# Mutating a nanobody against a Rhodobacterales DUF3072 protein

The starting design was a 123-residue nanobody (VHH) that sat with all three complementarity-determining regions (CDRs) against a largely helical surface of its target, a DUF3072 domain-containing protein from Rhodobacterales.

Target: MQEEDPTDKILAFARHVGREGDAPETIARKRGWIDAAGRPTDEGHELLRSIEEQKAQDAVYRLDP

Starting design: EVQLVESGGGLVQAGGSLRLSCAASGFTSGITEYGWYRQAPGKQRVVVASIIVAGRPEYSNSVKGRFTISRDNAKNTVYLQMNSLKPEDTAVYYCAKTEYRLRGGTWSSPIYWGQGTQVTVSS

Predicted starting complex, target first:
Amino acid sequence: MQEEDPTDKILAFARHVGREGDAPETIARKRGWIDAAGRPTDEGHELLRSIEEQKAQDAVYRLDP
Amino acid sequence: EVQLVESGGGLVQAGGSLRLSCAASGFTSGITEYGWYRQAPGKQRVVVASIIVAGRPEYSNSVKGRFTISRDNAKNTVYLQMNSLKPEDTAVYYCAKTEYRLRGGTWSSPIYWGQGTQVTVSS
């Protein structure tokens, strides 16, 4: 199973926090999480760490019935 | 519990400046967004500026170039520097904290509000 691309994780978060009508790439670029070429910036990598922490917490939460 | 306390509001002449502060306390376990909202008499509360962890701030068009949001992560405090104030900036300003949490594969985004601080800009 191939891991999800880091950029796709950032864009999924951007889609969740964005306003209706804005593309996730536009939101992420405006926030500075991706650069003009669509690659994660230093800020994007910091966000990615936070996203991974949430995913890890969620995995533990779901295993604790 | 999350608590937000705004300060720094007041009466200022047009063209003047104010700096609002919002001290946040309480446990948080999500990806944090801070925002400043304002509500003018008879109008809906609208976002003025916001910042999400490690990202660039975003501003409403009416305040771009005049207002600056910033945060001090060590102190859990967010600021709004308001320059070149106009009478139409008169409003109650609210600090808000949104925590983005992943639960059961789904993002949730609860919002916590401060009590608000009055800003009045006279001509």

All structures and outcomes were computed rather than measured, with each effect judged by comparing predicted interfaces. Residues are numbered sequentially along each chain, not by an antibody scheme.

In CDR1, I31 lay against target F13, L47, S50, I51 and Q54. CDR2 gathered around target R31 and reached toward E43 and E46. In CDR3, Y100 and W107 covered target F13 and H16, while the loop's backbone hydrogen-bonded to target Q54 and D58. Each variant was made from and compared with the working design, the best so far.

## A54G and R56N

Together, A54G and R56N were predicted to be tolerated, without a gain, so the starting design was kept. Glycine only grazed target E43 and E46, where alanine had rested. Asparagine lost arginine's hydrogen bond to the target R29 backbone but still bonded to those of K30 and R31, which may have sufficed.

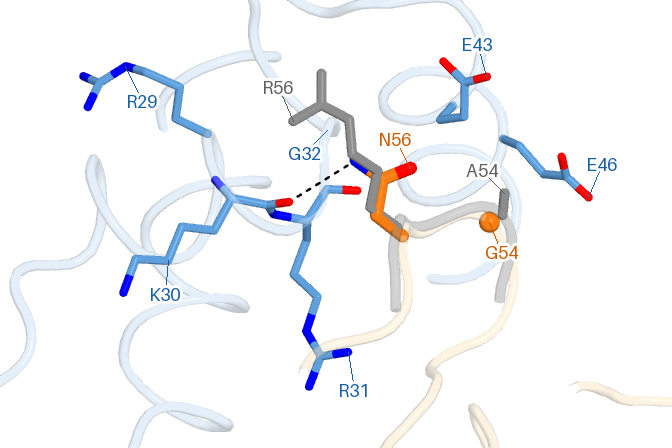
R56N and A54G are shown with target R29 to G32, E43 and E46, with old side chains gray, new ones orange and target residues blue. Only one of the repeated predictions is pictured each time, with dashes for its possible hydrogen bonds; only those that persist from model to model count as bonds in the text.

## A54K and W107I

The A54K and W107I variant came out behind in the prediction and was dropped. Lysine left target E43 and formed a salt bridge with E46. Isoleucine kept tryptophan's contacts with target F13 and H16 but not Q54, and packing shifted around binder I31, Y100 and L102. Removing the large ring may have unsettled these neighbors, although this variant did not separate the mutations.

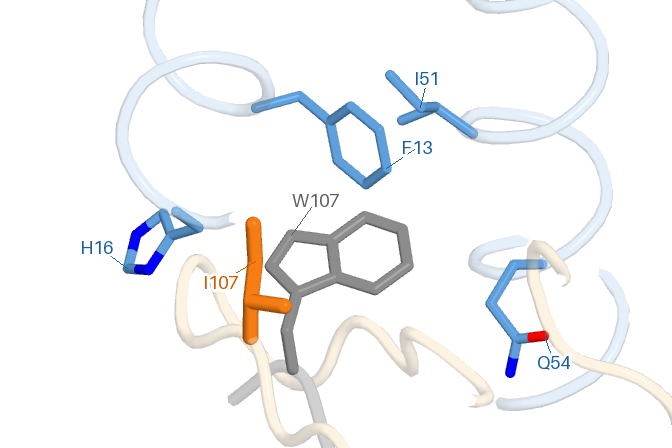
W107I is shown with target F13, H16, I51 and Q54.

## G105R

G105R made no appreciable difference to the prediction and was not kept. Glycine's backbone hydrogen bond to target D58 disappeared, as did binder L102's contact there, and arginine found no lasting partner. Those interactions appeared dispensable.

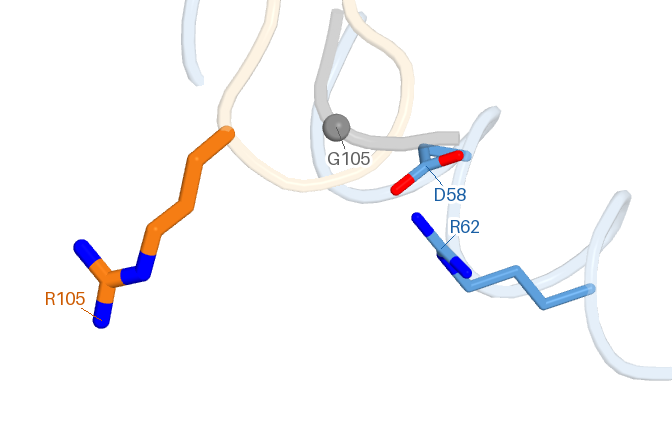
G105R is shown with target D58 and R62.

## I31P

I31P came out level with the working design, which stayed in place. Proline preserved isoleucine's contacts with target F13, L47, S50 and I51, but not Q54. Binder Y100 and R101 engaged that glutamine instead, while binder E33 lost its salt bridge to target R31. Proline's nonpolar ring plausibly covered the hydrophobic patch about as well.

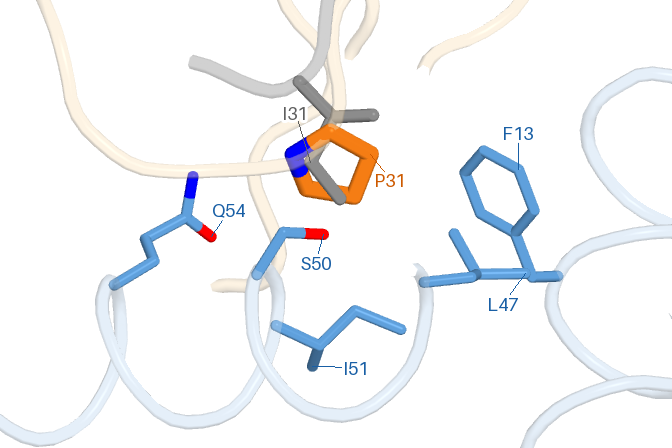
I31P is shown with target F13, L47, S50, I51 and Q54.

## A54K

Alone, A54K was predicted to be neutral and was not adopted. Alanine had touched target E43 and E46, whereas lysine touched only E46, this time without a salt bridge. The result pointed to W107I, alone or in combination, as the likely cause of the earlier setback.

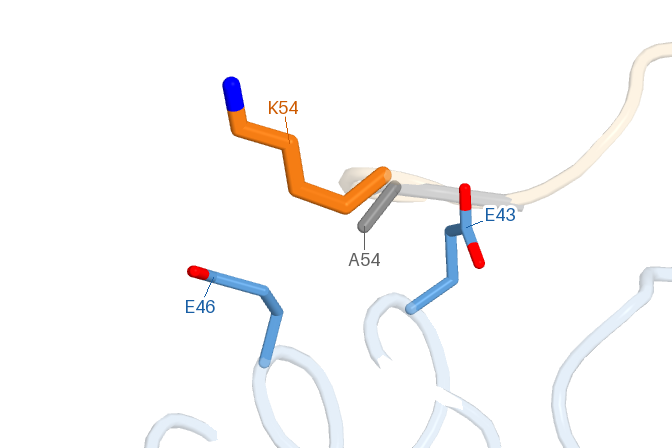
A54K is shown with target E43 and E46.

## A54G

The prediction was essentially unchanged by A54G, which was set aside. Without alanine's methyl group, the position only brushed target W33, E43 and E46, while binder R103 picked up target Y61. The methyl group seemed to contribute little.

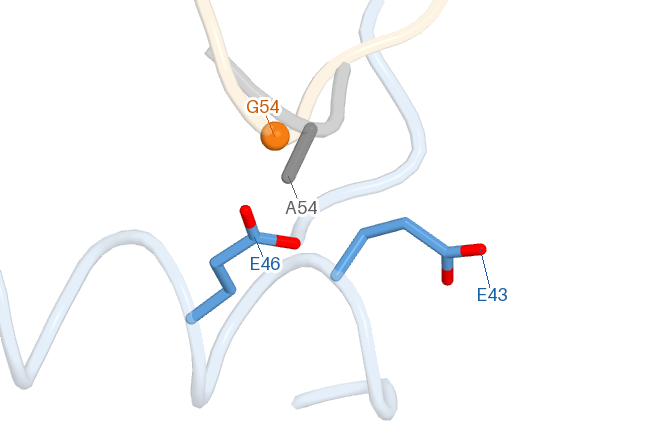
A54G is shown with target E43 and E46.

## A54G and E58D

Combining A54G with E58D was predicted to be tolerated, but did not displace the working design. Glycine again made only faint contact. Glutamate had lain along target K30 and R31, and the shorter aspartate gave up R31 while forming a salt bridge with K30, perhaps an even exchange.

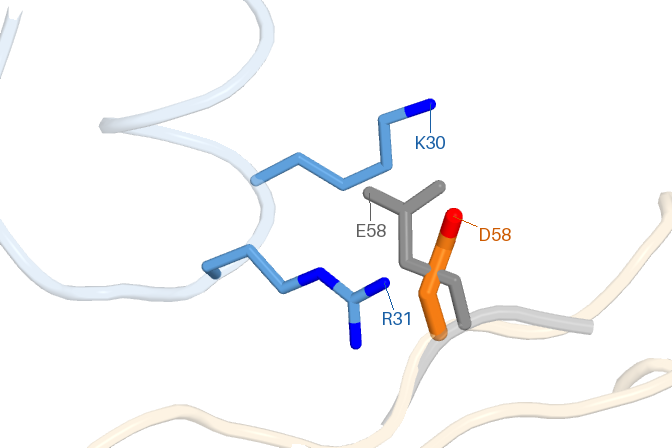
E58D is shown with target K30 and R31.

## Y100H

Y100H was predicted to stabilize the complex and entered the working design. Histidine retained tyrosine's contacts with target F13, H16 and V17 and added a hydrogen bond to H16. Binder S109 also bonded to target H16 and binder R103 reached target Y61, although binder E33 lost its salt bridge. A compact ring with hydrogen-bonding nitrogens probably suited this partly polar patch.

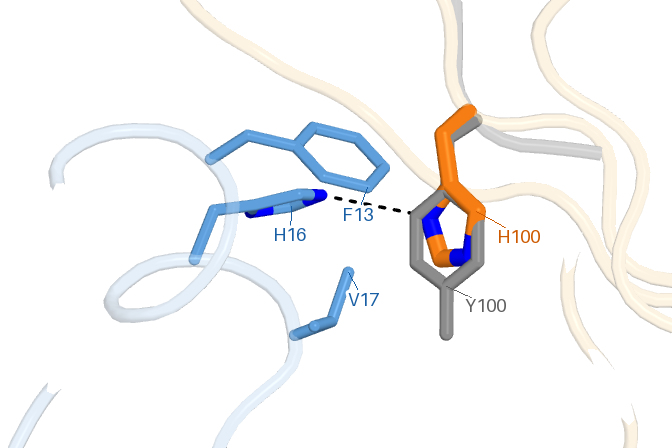
Y100H is shown with target F13, H16 and V17.

## I52F and G104W

With I52F and G104W, the variant came out ahead in the prediction, and both were carried forward. Phenylalanine kept isoleucine's contacts with target V17, R31 and W33 and extended to F13. Tryptophan preserved glycine's backbone hydrogen bond to target D58 and laid its ring against R62. The backbones of binder S29 and G55 also picked up bonds to target Q54 and E43, respectively. Broader aromatic coverage was a plausible explanation, but neither mutation could be credited separately.

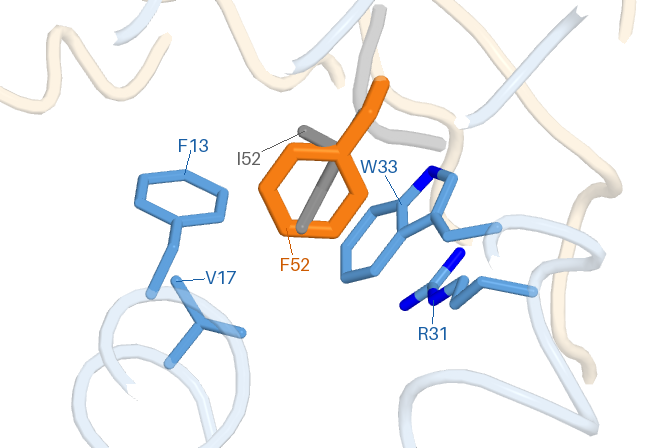
I52F is shown with target F13, V17, R31 and W33.

## S29Y

S29Y brought neither a predicted gain nor a loss and was left out. A backbone hydrogen bond to target Q54 gave way to tyrosine contact with target Q57, so the added bulk merely swapped interactions.

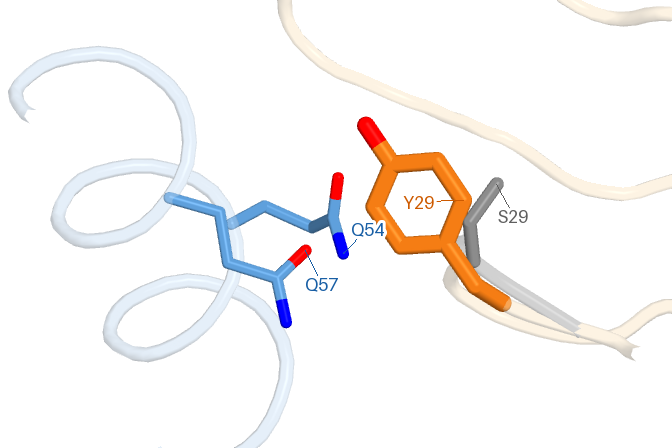
S29Y is shown with target Q54 and Q57.

## G55E

G55E was predicted to destabilize the complex, so glycine stayed. The backbone hydrogen bond to target E43 dwindled to a glancing contact. Binder A54 lost its hold on target W33 and E46, and binder R56 lost a bond to target R31. Glutamate may have been repelled by the target's nearby acidic residues, or its bulk may have distorted the loop.

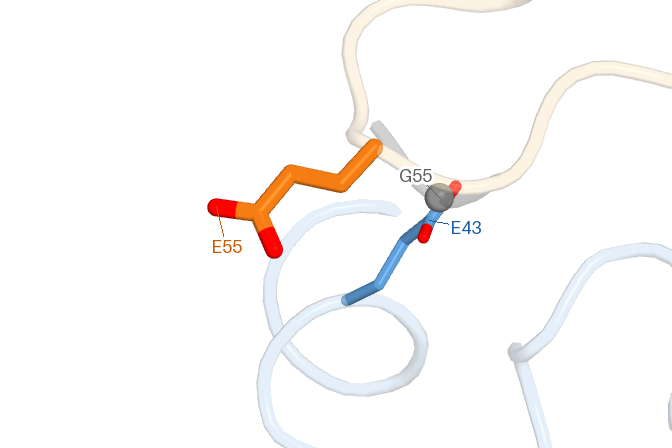
G55E is shown with target E43, with the old binder overlaid on the new pose.

## R56S

The R56S variant was on a par with the working design in the prediction and was not retained. Serine lost arginine's side-chain hydrogen bonds to the backbone of target R29 and K30, but its own backbone still bonded to target R31. As with asparagine, this suggested that the long side chain was optional.

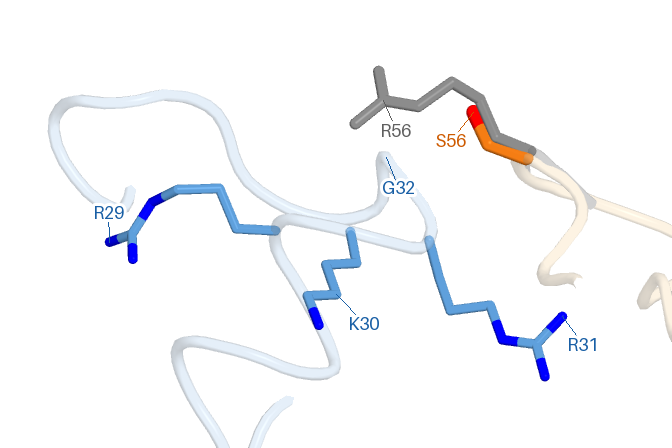
R56S is shown with target R29, K30, R31 and G32.

## P110S

P110S was predicted to be advantageous and joined the working design. Neither residue made persistent contact with the target, and neighboring binder S109 lost its hydrogen bond to target H16. The contacts did not explain the gain, although removing proline's backbone constraint might have let CDR3 settle differently.

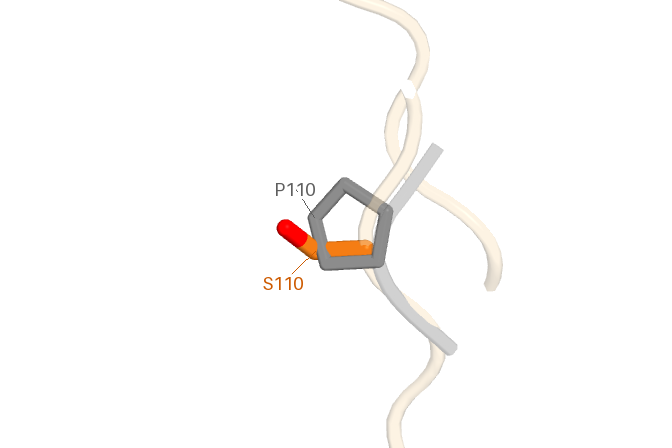
P110S is shown, with no target residue near enough to draw.

## I31V and G55E

Pairing I31V with G55E was predicted to be severely damaging, and both were discarded. Valine still met target F13, S50 and I51, but no longer L47 or Q54. Glutamate lost glycine's bond to target E43, and its CDR2 neighbors lost bonds to target W33, R29 and K30. G55E had been unfavorable in an earlier background, and the smaller valine may have compounded that, but I31V was not tested alone.

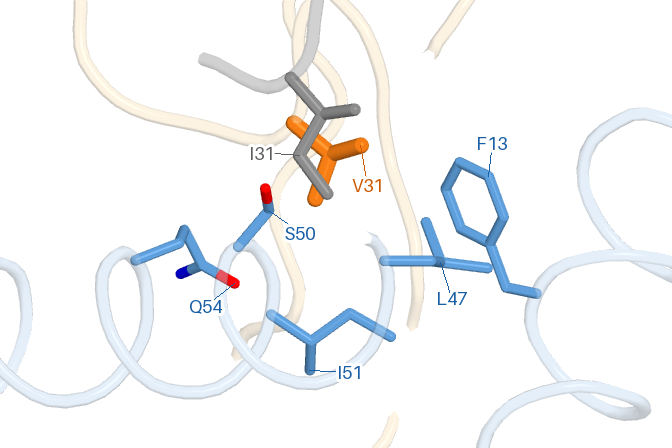
I31V is shown with target F13, L47, S50, I51 and Q54.

## I31T

I31T fell behind in the prediction and was rejected. Threonine touched target F13 and hydrogen-bonded to Q54, but lacked isoleucine's contacts with L47, S50 and I51. Binder L102 and R103 also lost contact with target D58 and Y61, respectively. The hydroxyl apparently could not replace the nonpolar coverage that both isoleucine and proline had provided.

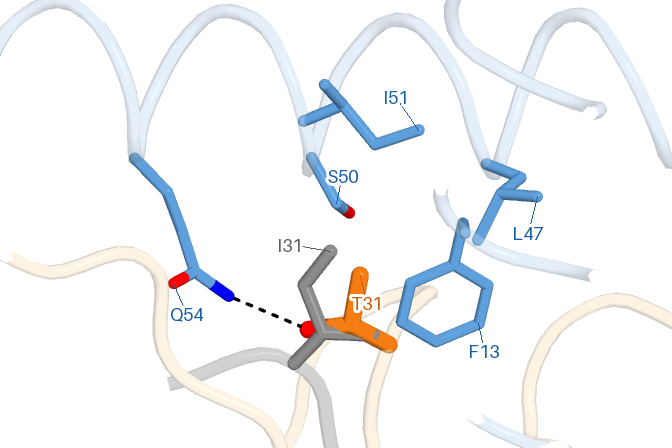
I31T is shown with target F13, L47, S50, I51 and Q54.

## E58T and L102V

No clear predicted change followed from E58T with L102V, and neither was kept. Threonine maintained glutamate's contacts with target K30 and R31 and added a hydrogen bond to R31, while binder R56 lost a bond there. Valine reached only target D58, whereas leucine had also engaged Q54 and K55. These effects may have been small or may have cancelled.

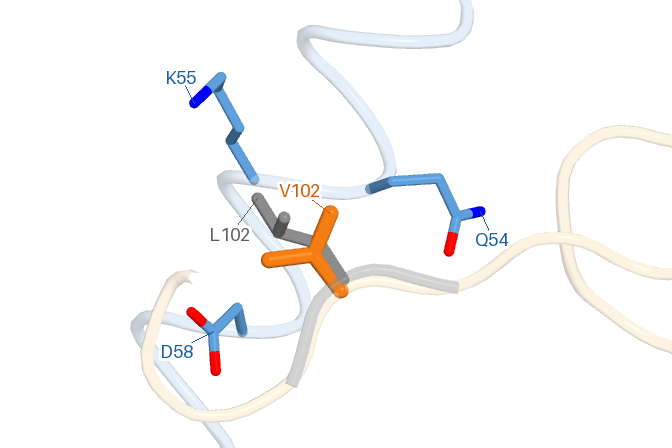
L102V is shown with target Q54, K55 and D58.

## W107Y

W107Y was predicted to be tolerated but offered no advantage, so tryptophan remained. Tyrosine held target F13 and H16 while losing I51 and Q54, and binder I31 lost target L47. Isoleucine at position 107 had touched the same residues as tyrosine in a variant that fared worse, hinting that a flat ring mattered, though that variant included A54K and had a different background.

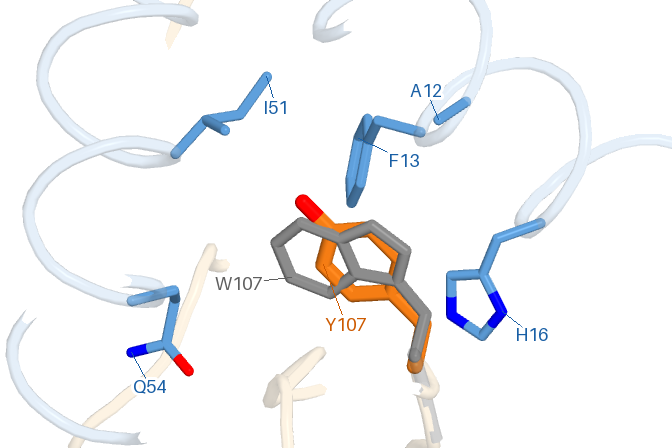
W107Y is shown with target A12, F13, H16, I51 and Q54.

## I52F, Y100H, G104W and P110S combined

The best design overall carried these four mutations. It came out far ahead of the starting design in the prediction, with a confidently modelled interface.

Final design: EVQLVESGGGLVQAGGSLRLSCAASGFTSGITEYGWYRQAPGKQRVVVASIFVAGRPEYSNSVKGRFTISRDNAKNTVYLQMNSLKPEDTAVYYCAKTEHRLRWGTWSSSIYWGQGTQVTVSS

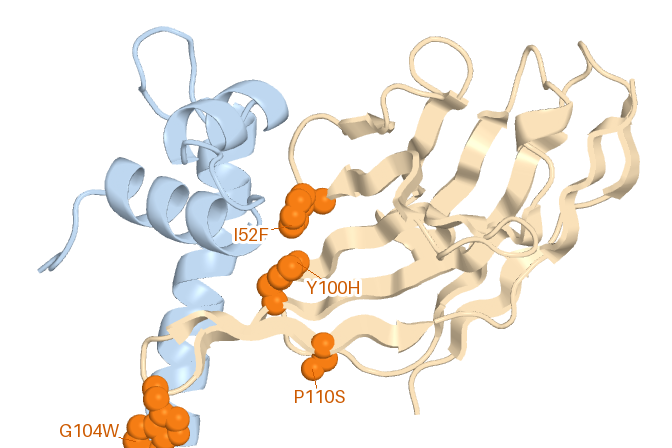
The whole final complex is shown with the target pale blue, the binder pale orange and the mutated side chains as orange spheres.

## What the predictions favored

The predictions favored nonpolar and aromatic coverage around target F13. On the binder, this meant isoleucine or proline at 31, a hydrogen-bonding histidine at 100 beside target H16, and tryptophan or tyrosine at 107. Phenylalanine at 52 and tryptophan at 104 were favored as a pair, the latter ultimately lying against target Y61, R62 and P65. Serine was preferred to proline at 110, despite making no lasting contact.

Backbone hydrogen bonds from binder positions 54 to 56 tied CDR2 to target W33, E43 and R31, and glycine at 55 suited that arrangement. Binder positions 29, 54, 56, 58, 102 and 105 accepted substitutions without predicted benefit, and neither variant with a new salt bridge came out ahead. The changes to avoid were glutamate at 55, especially alongside valine at 31, the small polar threonine at 31 and, less certainly, loss of the aromatic ring at 107.